The target is a response regulator from Methanosarcinales.

Target sequence: MKVLVIEDNPQNMKLIGYVLKKYGHEVIEASGGLEGVKKAINLQPELILMDIQLPDIDGLEATRRIRKTMLNIPIIAITSYAMAGDREKVIAAGCNGYFEKPINPLAIMKDIEKVIQGRKP

Starting nanobody, numbered sequentially along the chain: QVQLVESGGGLVQAGGSLRLSCAASGFTFSTAAFRWYRQAPGKEREWVAAIIWKGGKTYYADSVKGRFTISRDNAKNTVYLQMNSLKPEDTAVYYCNVNPREEGPFDLDYWGQGTQVTVSA

Structure prediction before any mutation:
């Protein structure tokens, strides 16, 4: 499955990318929000992992832009624990849910697989 | 089965008001996050407003701030969009969208069928 990872931290990108590839997924990388929106539209991933804190536009704005054309693709935010209220904001903007940093790769993959396998048309 | 049914659309002159309703069933209403989107003919879908399950926090697109109010009635399992000072550019099909949060840390979204709003000059 094609997974777009929008993450500006190279170590986080390597960790997430390694785990996704180990589970047999194709990884599309973007290091900023604008790049992420462009790749989402152009490459049509089946899942997006969205870091909310990005250097150019924030992940909330990126989510809103993607939702203009990609209505049903799961977008899962990756948020910092220190930002109170961020859970509500990411859901409001159109994310399907969130994971808090620091990332637990095994738990993330189990939750992703459950959501994707459990979705009904 | 998750069900969203929008109503309250219609034809109104510029400067007028409408109240849209989104009747919800098939999930726990009081813990769900609701959003309104709209799509004008020939245009991409646009995020309009959101109301969050906890605390009832509301969020608005800049284009509708001060004119539109999202609210909910937990007793009637209904979300409302009060639209005041309507403009011709508000003409669109308005869609209710929900994230029910019933299945773990994130969930997939569901959409209503839409209701037409037409604002004449």
């Amino acid at each position: 499955m094609k997974v777009l990872v929008i993450e500006d931290n190279p170590q986080n990108m390597k960790l997430i990318g390694y785990v996704l590839k180990k589970y047999g997924h194709e990884v599309i990388e973007a290091s900023g929000g604008l790049e992420g929106v462009k790749k989402a539209i152009n490459l049509q991933p089946e899942l997006i992992l969205m870091d909310i804190q990005l250097p150019d536009i924030d992940g909330l704005e990126a989510t809103r832009r993607i939702r203009k054309t990609m209505l049903n693709i799961p977008i899962i935010a990756i948020t910092s624990y220190a930002m109170a209220g961020d859970r509500e904001k990411v859901i409001a903007a159109g994310c399907n849910g969130y994971f808090e940093k620091p990332i637990n790769p095994l738990a993330i993959m189990k939750d992703i697989e459950k959501v994707i396998q459990g979705r009904k048309p | 089965q998750v069900q969203l049914v929008e109503s309250g659309g219609g034809l109104v002159q510029a400067g007028g008001s409408l109240r849209l309703s989104c009747a919800a069933s098939g999930f726990t209403f009081s813990t769900a996050a609701f959003r309104w989107y709209r799509q004008a003919p020939g245009k991409e879908r646009e995020w309009v407003a959101a109301i969050i399950w906890k605390g009832g926090k509301t969020y608005y697109a800049d284009s509708v701030k001060g004119r539109f109010t999202i609210s909910r009635d937990n007793a009637k399992n209904t979300v409302y969009l009060q639209m005041n000072s309507l403009k011709p550019e508000d003409t669109a099909v308005y869609y209710c969208n929900v994230n029910p949060r019933e299945e773990g840390p994130f969930d997939l979204d569901y959409w209503g069928q839409g209701t037409q709003v037409t604002v004449s000059a």

All structures and binding effects described here are computed rather than measured.

Applied to the starting nanobody, Ile52Gln with Tyr59Ala is predicted to be highly detrimental to binding. Both positions lie in CDR2, where Ile52 rests against the target's Glu88, Ile91 and Ala92, and Tyr59 against its Lys89 and Ala92. The variant cannot be placed reliably on the target. Making one side chain polar and cutting the other to a methyl group probably weakens the nonpolar cover over this helix, and the starting design remains the parent.

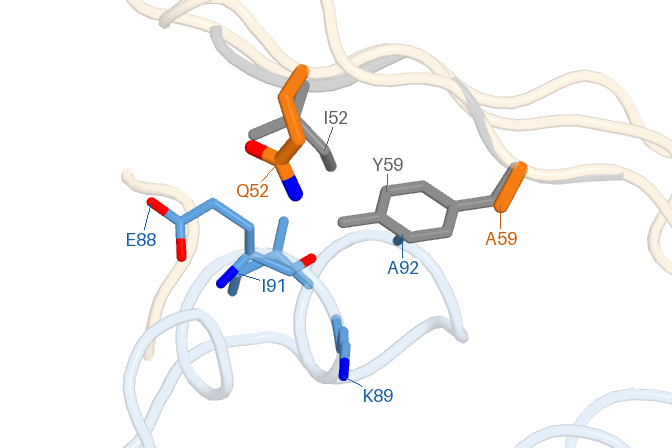
Ile52Gln and Tyr59Ala laid onto the parent's pose, with old side chains in gray, new ones in orange, and the target's Glu88, Lys89, Ile91 and Ala92 in blue. Here and below, any dashes link polar atoms that lie close in one sampled model; the discussion ignores those that don't recur across predictions.

The variant carrying Asn99Leu and Asp109Thr, both in CDR3, is predicted to perform better than the parent. Asn99 hydrogen-bonds to the backbone of the target's Asn96, whereas leucine packs against that residue and the target's Ile91. Thr109 gives up the aspartate's hydrogen bond to target Asn96 and only grazes it and Leu71. Nonpolar packing may be worth more here than the lost bonds, although the two effects cannot be separated. Both substitutions carry forward.

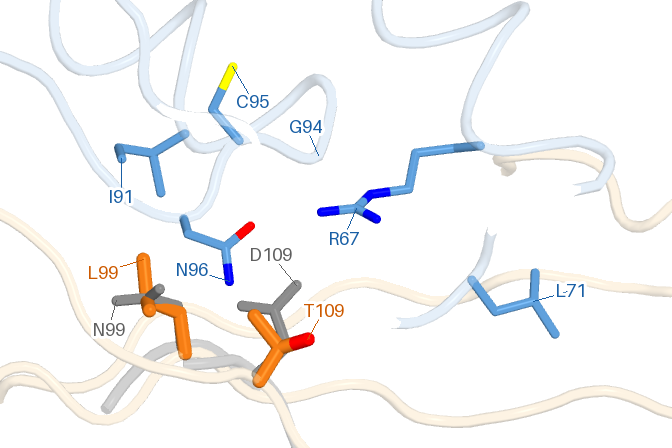
Asn99Leu and Asp109Thr among target residues including Leu71, Ile91 and Asn96.

If Trp53Gly is introduced in CDR2, the computed verdict for binding is improvement. The parent's tryptophan leans on the target's Ile91, while glycine makes no lasting contact, so the contacts do not explain the gain. Perhaps removing the bulky ring lets neighboring loops settle more comfortably. Gly53 becomes part of the parent.

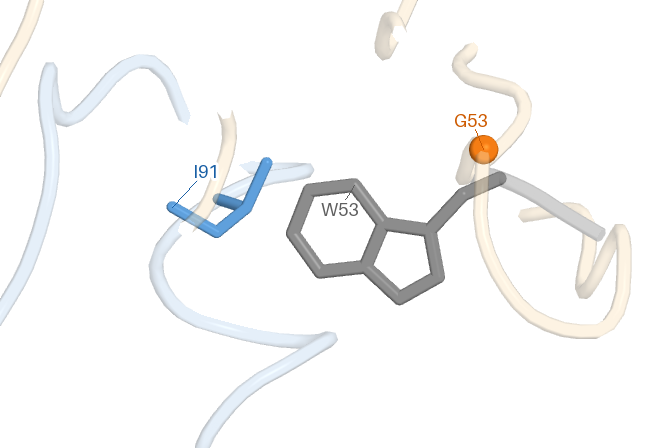
Trp53Gly beside the target's Ile91.

In CDR3, Arg101Glu together with Thr109Asn is predicted to benefit binding. Arg101 has no stable partner on the target, but Glu101 brushes the target's Arg119, and a negative charge should suit that neighbor better. Asn109 keeps the threonine's light touch on target Leu71 and Asn96 and extends it to Arg67, Asn72 and Gly94. The binder's Glu102 also gains a backbone hydrogen bond to target Arg87, suggesting that the loop adjusts. Either substitution could be responsible, and both are kept.

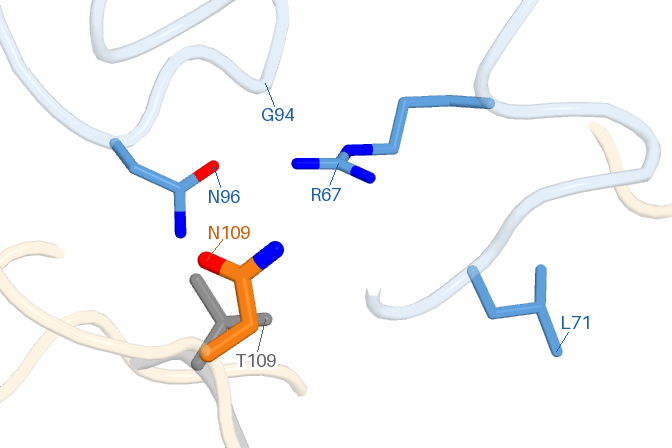
Thr109Asn with the target's Arg67, Leu71, Gly94 and Asn96.

With Ile52Pro in CDR2 and Leu108Gly in CDR3, the nanobody is expected to perform far worse than the parent. Ile52 normally covers the target's Glu88, Ile91 and Ala92, and Leu108 lies along its Arg119. No trustworthy complex emerges for the variant, which is dropped. Proline restricts the backbone and glycine removes a side chain altogether, so either could undo the local packing.

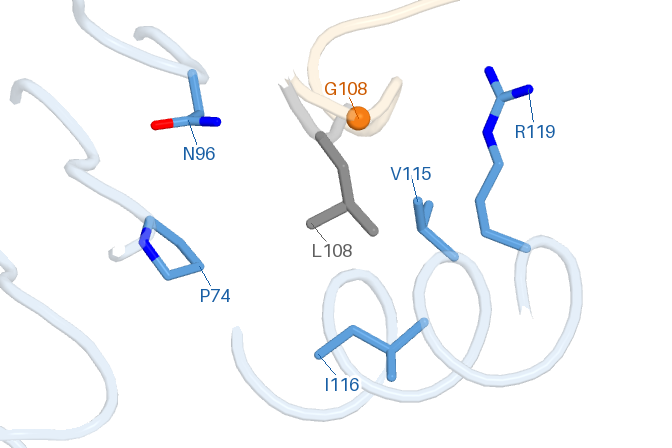
Leu108Gly laid onto the parent's pose, near target residues including Val115, Ile116 and Arg119.

Introducing Gly104Glu and Phe106Ser into CDR3 brings a large predicted impairment. In the parent, the backbone of Gly104 hydrogen-bonds to the target's Arg87, and Phe106 nestles among the target's Pro74, Ile76, Asn96, Ile112 and Val115. The variant's binding position is uncertain, so its contacts are unknown. A small polar serine seems a poor match for that mostly hydrophobic pocket, and glutamate may not fit where glycine does.

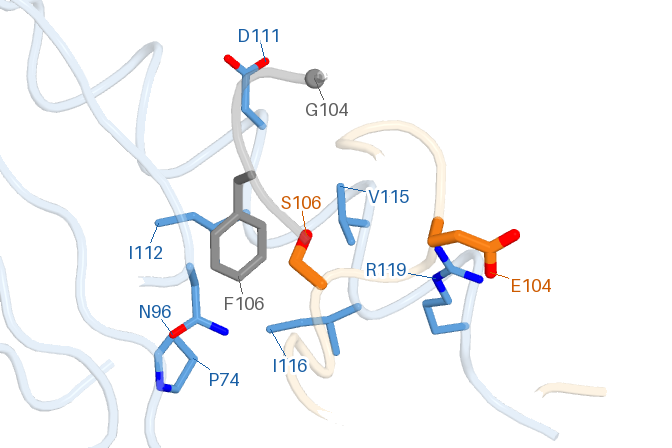
Gly104Glu and Phe106Ser laid onto the parent's pose, with target residues including Pro74, Asn96, Ile112 and Val115.

Applied to the parent, Lys57Arg with Tyr110Phe is predicted to be neutral for binding. In CDR2, Lys57 packs against the target's Glu88, which arginine only skims. In CDR3, the tyrosine's faint contact with target Arg119 becomes firmer with phenylalanine. These conservative changes may each matter little, or they may cancel, and the parent stays as it is.

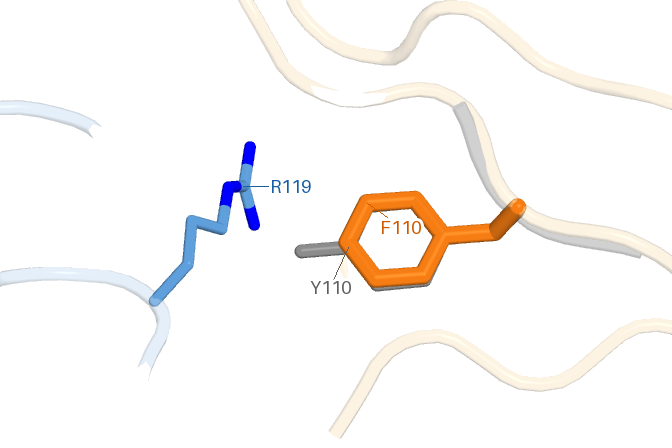
Tyr110Phe next to the target's Arg119.

The Pro100Asn and Tyr110Asp variant is modelled as performing far worse than the parent. Both original CDR3 residues make only glancing contact with the target's Arg119, yet the variant finds no dependable binding position. Such light contacts hardly account for the loss. The proline's rigidity or the tyrosine's ring may instead help hold the loop in shape.

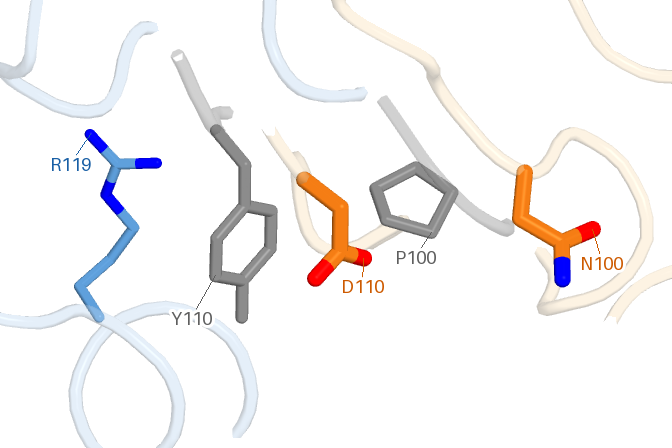
Pro100Asn and Tyr110Asp with the target's Arg119.

If Phe106Ser is paired with Leu108Arg in CDR3, the computed verdict is severe impairment. Ser106 loses the ring's hydrophobic contacts and forms a backbone-to-backbone hydrogen bond with the target's Asn96. The binder's Asp107 loses its own backbone bonds to that residue and comes to rest against target Val115. Arg108 trades the leucine's packing on target Arg119 for fleeting contacts with Asn96, Gly118, Arg119 and Lys120. The loop appears to slip without its aromatic anchor, and a positive charge beside basic target residues may add to the cost.

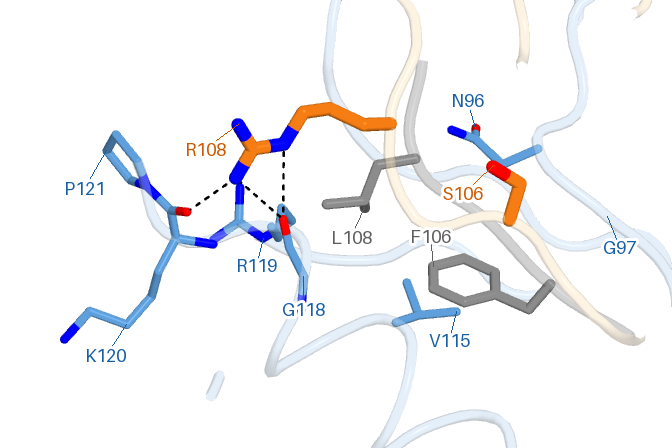
Phe106Ser and Leu108Arg with target residues including Asn96, Val115, Arg119 and Lys120.

Combining Phe106Ser with Asn109Ser is predicted to be very harmful to binding. The parent's Asn109 only brushes the target, around Leu71 and Asn96, whereas Phe106 fills the pocket by target Ile76 and Val115. This variant has no convincing placement. Every variant containing Ser106 fares badly, which points to the missing ring, although that substitution is never tested alone.

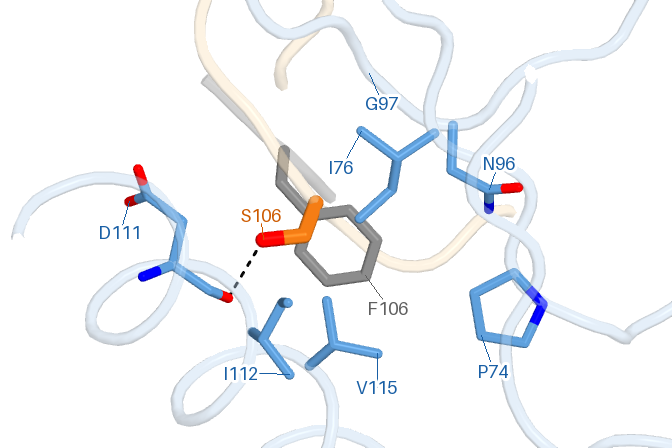
Phe106Ser with target residues including Pro74, Ile76, Ile112 and Val115.

Against the target, the Pro105Phe form is predicted to perform far worse than the parent. This CDR3 proline sits on the target's Phe99, and the larger ring spreads across target Gly97, Tyr98, Phe99 and Asp111. The binder's Phe106 also reaches that aspartate. Elsewhere, however, the binder's Glu102 loses its salt bridge and backbone hydrogen bond to target Arg87, and framework Trp47 stops packing against target Ala92. Extra local contact seems to come at the expense of the wider fit.

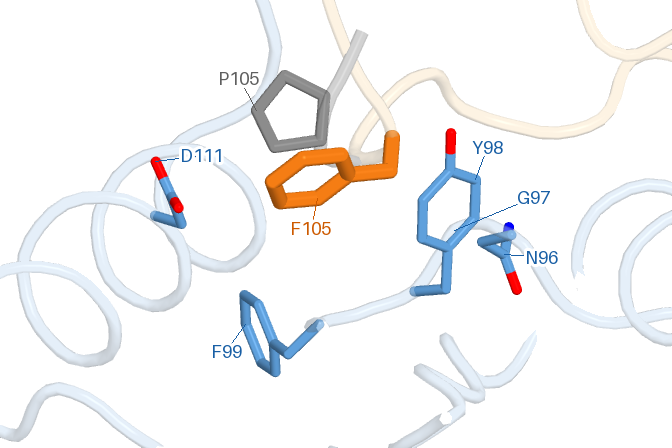
Pro105Phe with the target's Asn96, Gly97, Tyr98, Phe99 and Asp111.

With Pro105Ser alone, the expected result is a large impairment of binding. The proline that meets the target's Phe99 is gone, and the variant cannot be positioned with confidence. Since a large aromatic residue and a small polar one both fare poorly here, proline's constraint on the backbone is probably what matters.

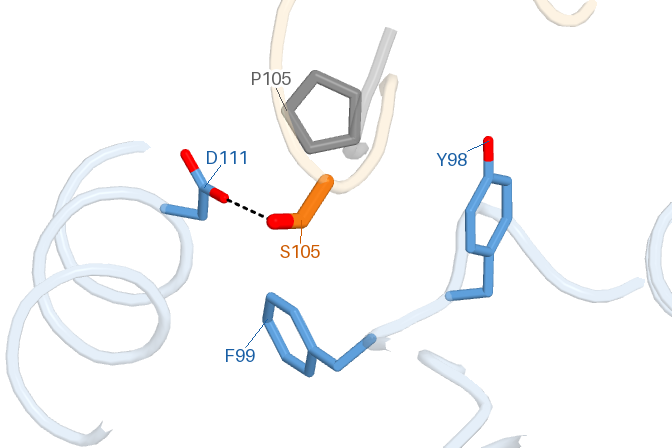
Pro105Ser near the target's Tyr98, Phe99 and Asp111.

Together, Lys57Ser in CDR2 and Glu103Asp in CDR3 are predicted to be detrimental to binding. Ser57 replaces the lysine's packing against target Glu88 with a hydrogen bond, and the binder's Tyr59 gains a bond to the same glutamate. Binder position 103 stays in marginal contact with target Arg87. The new bonds may not repay the loss of a long, positive side chain beside an acidic residue, though the shorter Asp103 could also contribute.

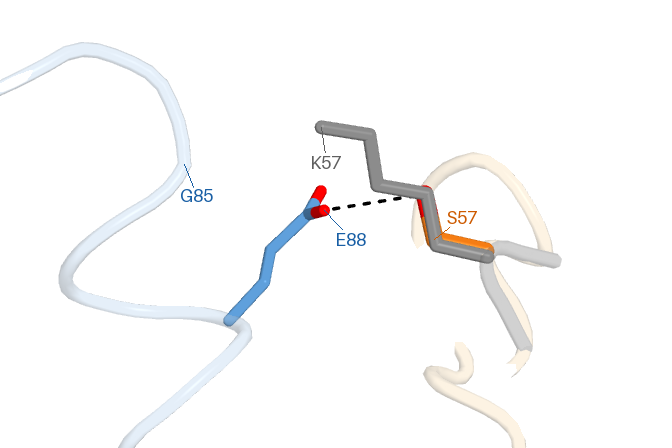
Lys57Ser with the target's Gly85 and Glu88.

A variant with Lys57Ile and Leu108Thr is computed to bind less well than the parent. Ile57 still lies against the target's Glu88 but offers no complementary charge. Thr108 leaves target Arg119 and only grazes Asn96. The binder also loses Trp47's packing against target Ala92 and Glu102's salt bridge and backbone bond to target Arg87, so the effects of one or both substitutions seem to spread across the interface.

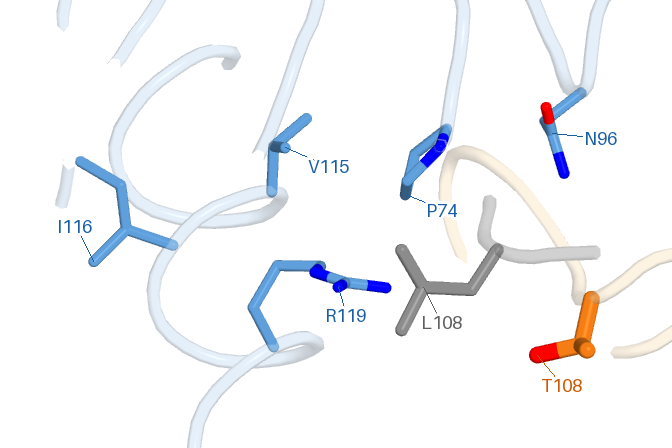
Leu108Thr with target residues including Asn96, Val115 and Arg119.

If Ile52Val and Asn109Pro are introduced, binding is predicted to suffer greatly. Valine shortens the CDR2 side chain that covers the target's Glu88, Ile91 and Ala92. Proline replaces a lightly contacting CDR3 asparagine and removes its backbone NH. The proline is chemically the more drastic change, but without a reliable model of the complex, neither can be singled out.

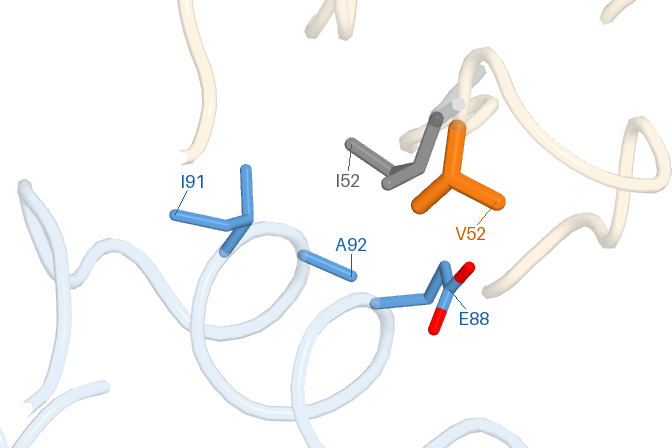
Ile52Val with the target's Glu88, Ile91 and Ala92.

On its own, Gly104Ala is predicted to be strongly detrimental to binding. The glycine's backbone hydrogen bond to the target's Arg87 disappears, and alanine makes no persistent contact in its place. The change adds only a methyl group, which suggests that this part of CDR3 needs either the close approach or the unusual backbone angles that glycine allows.

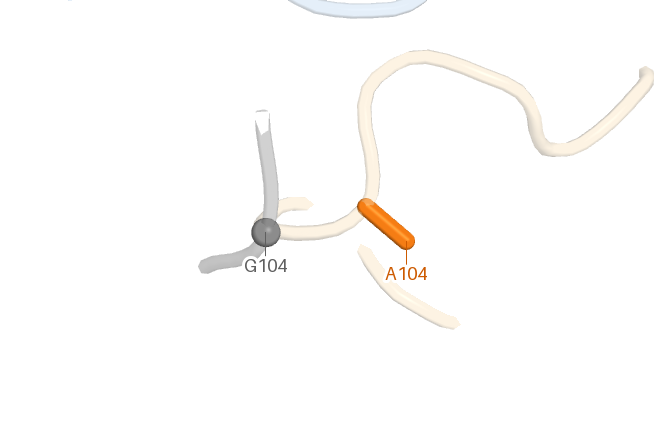
Gly104Ala, with no target residue close enough to be drawn.

The Phe106Tyr and Leu108Gly form is expected to perform far worse than the parent. Tyr106 no longer sits in the hydrophobic pocket and merely skims the target's Asn96, Val115 and Gly118, while Gly108 loses the leucine's hold on target Arg119. The binder's Asp107 loses its backbone pairing with target Asn96 and its salt bridge to Arg119, and Glu102 loses its backbone bond to target Arg87. New contacts, from binder Trp47 to target Arg64 and binder Glu103 to target Arg87, do not compensate. The pocket may reject tyrosine's hydroxyl, or the glycine may loosen the loop.

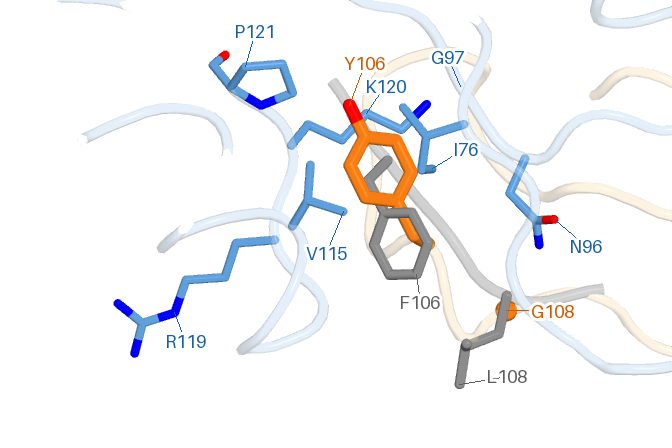
Phe106Tyr and Leu108Gly, with the parent laid onto the variant's pose, near target residues including Ile76, Asn96, Val115 and Arg119.

The best design overall carries Trp53Gly, Asn99Leu, Arg101Glu and Asp109Asn, the last reached by way of threonine. It is predicted to bind far better than the starting nanobody, with a confidently modelled interface.

Final sequence: QVQLVESGGGLVQAGGSLRLSCAASGFTFSTAAFRWYRQAPGKEREWVAAIIGKGGKTYYADSVKGRFTISRDNAKNTVYLQMNSLKPEDTAVYYCNVLPEEEGPFDLNYWGQGTQVTVSA

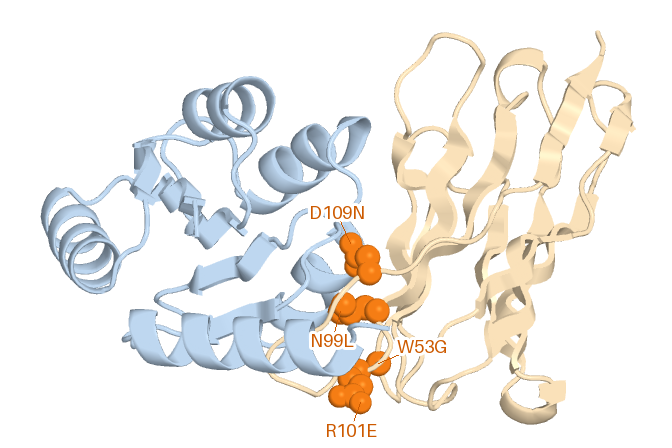
The whole final complex, with the target in pale blue, the binder in pale orange and the side chains that differ from the start as orange spheres.

For this target, the predictions favor a CDR3 that puts phenylalanine at position 106, in the pocket lined by the target's Pro74, Ile76, Ile112 and Val115. Gly104 and Pro105 appear to shape that loop, and replacing either alone is costly. The binder's acidic Glu102 and Asp107 pair with target Arg87 and Arg119 respectively, while Asp107 also bonds to the backbone of target Asn96. Leucines at binder positions 99 and 108 supply nonpolar packing, and Glu101 and Asn109 are favored as a pair.

In CDR2, the predictions favor Ile52 and Tyr59 over the target helix from Glu88 to Ala92, a long positive side chain at 57, and glycine over tryptophan at 53. The binder's Arg35, Glu44, Arg45, Trp47, Ala50 and Trp111 complete the interface, though no variant tests them. The changes to avoid are those seen in variants with poorer predicted binding: polar groups at 106, replacements for Ile52 or Leu108, and substitutions likely to reshape CDR3, even when they add local contacts.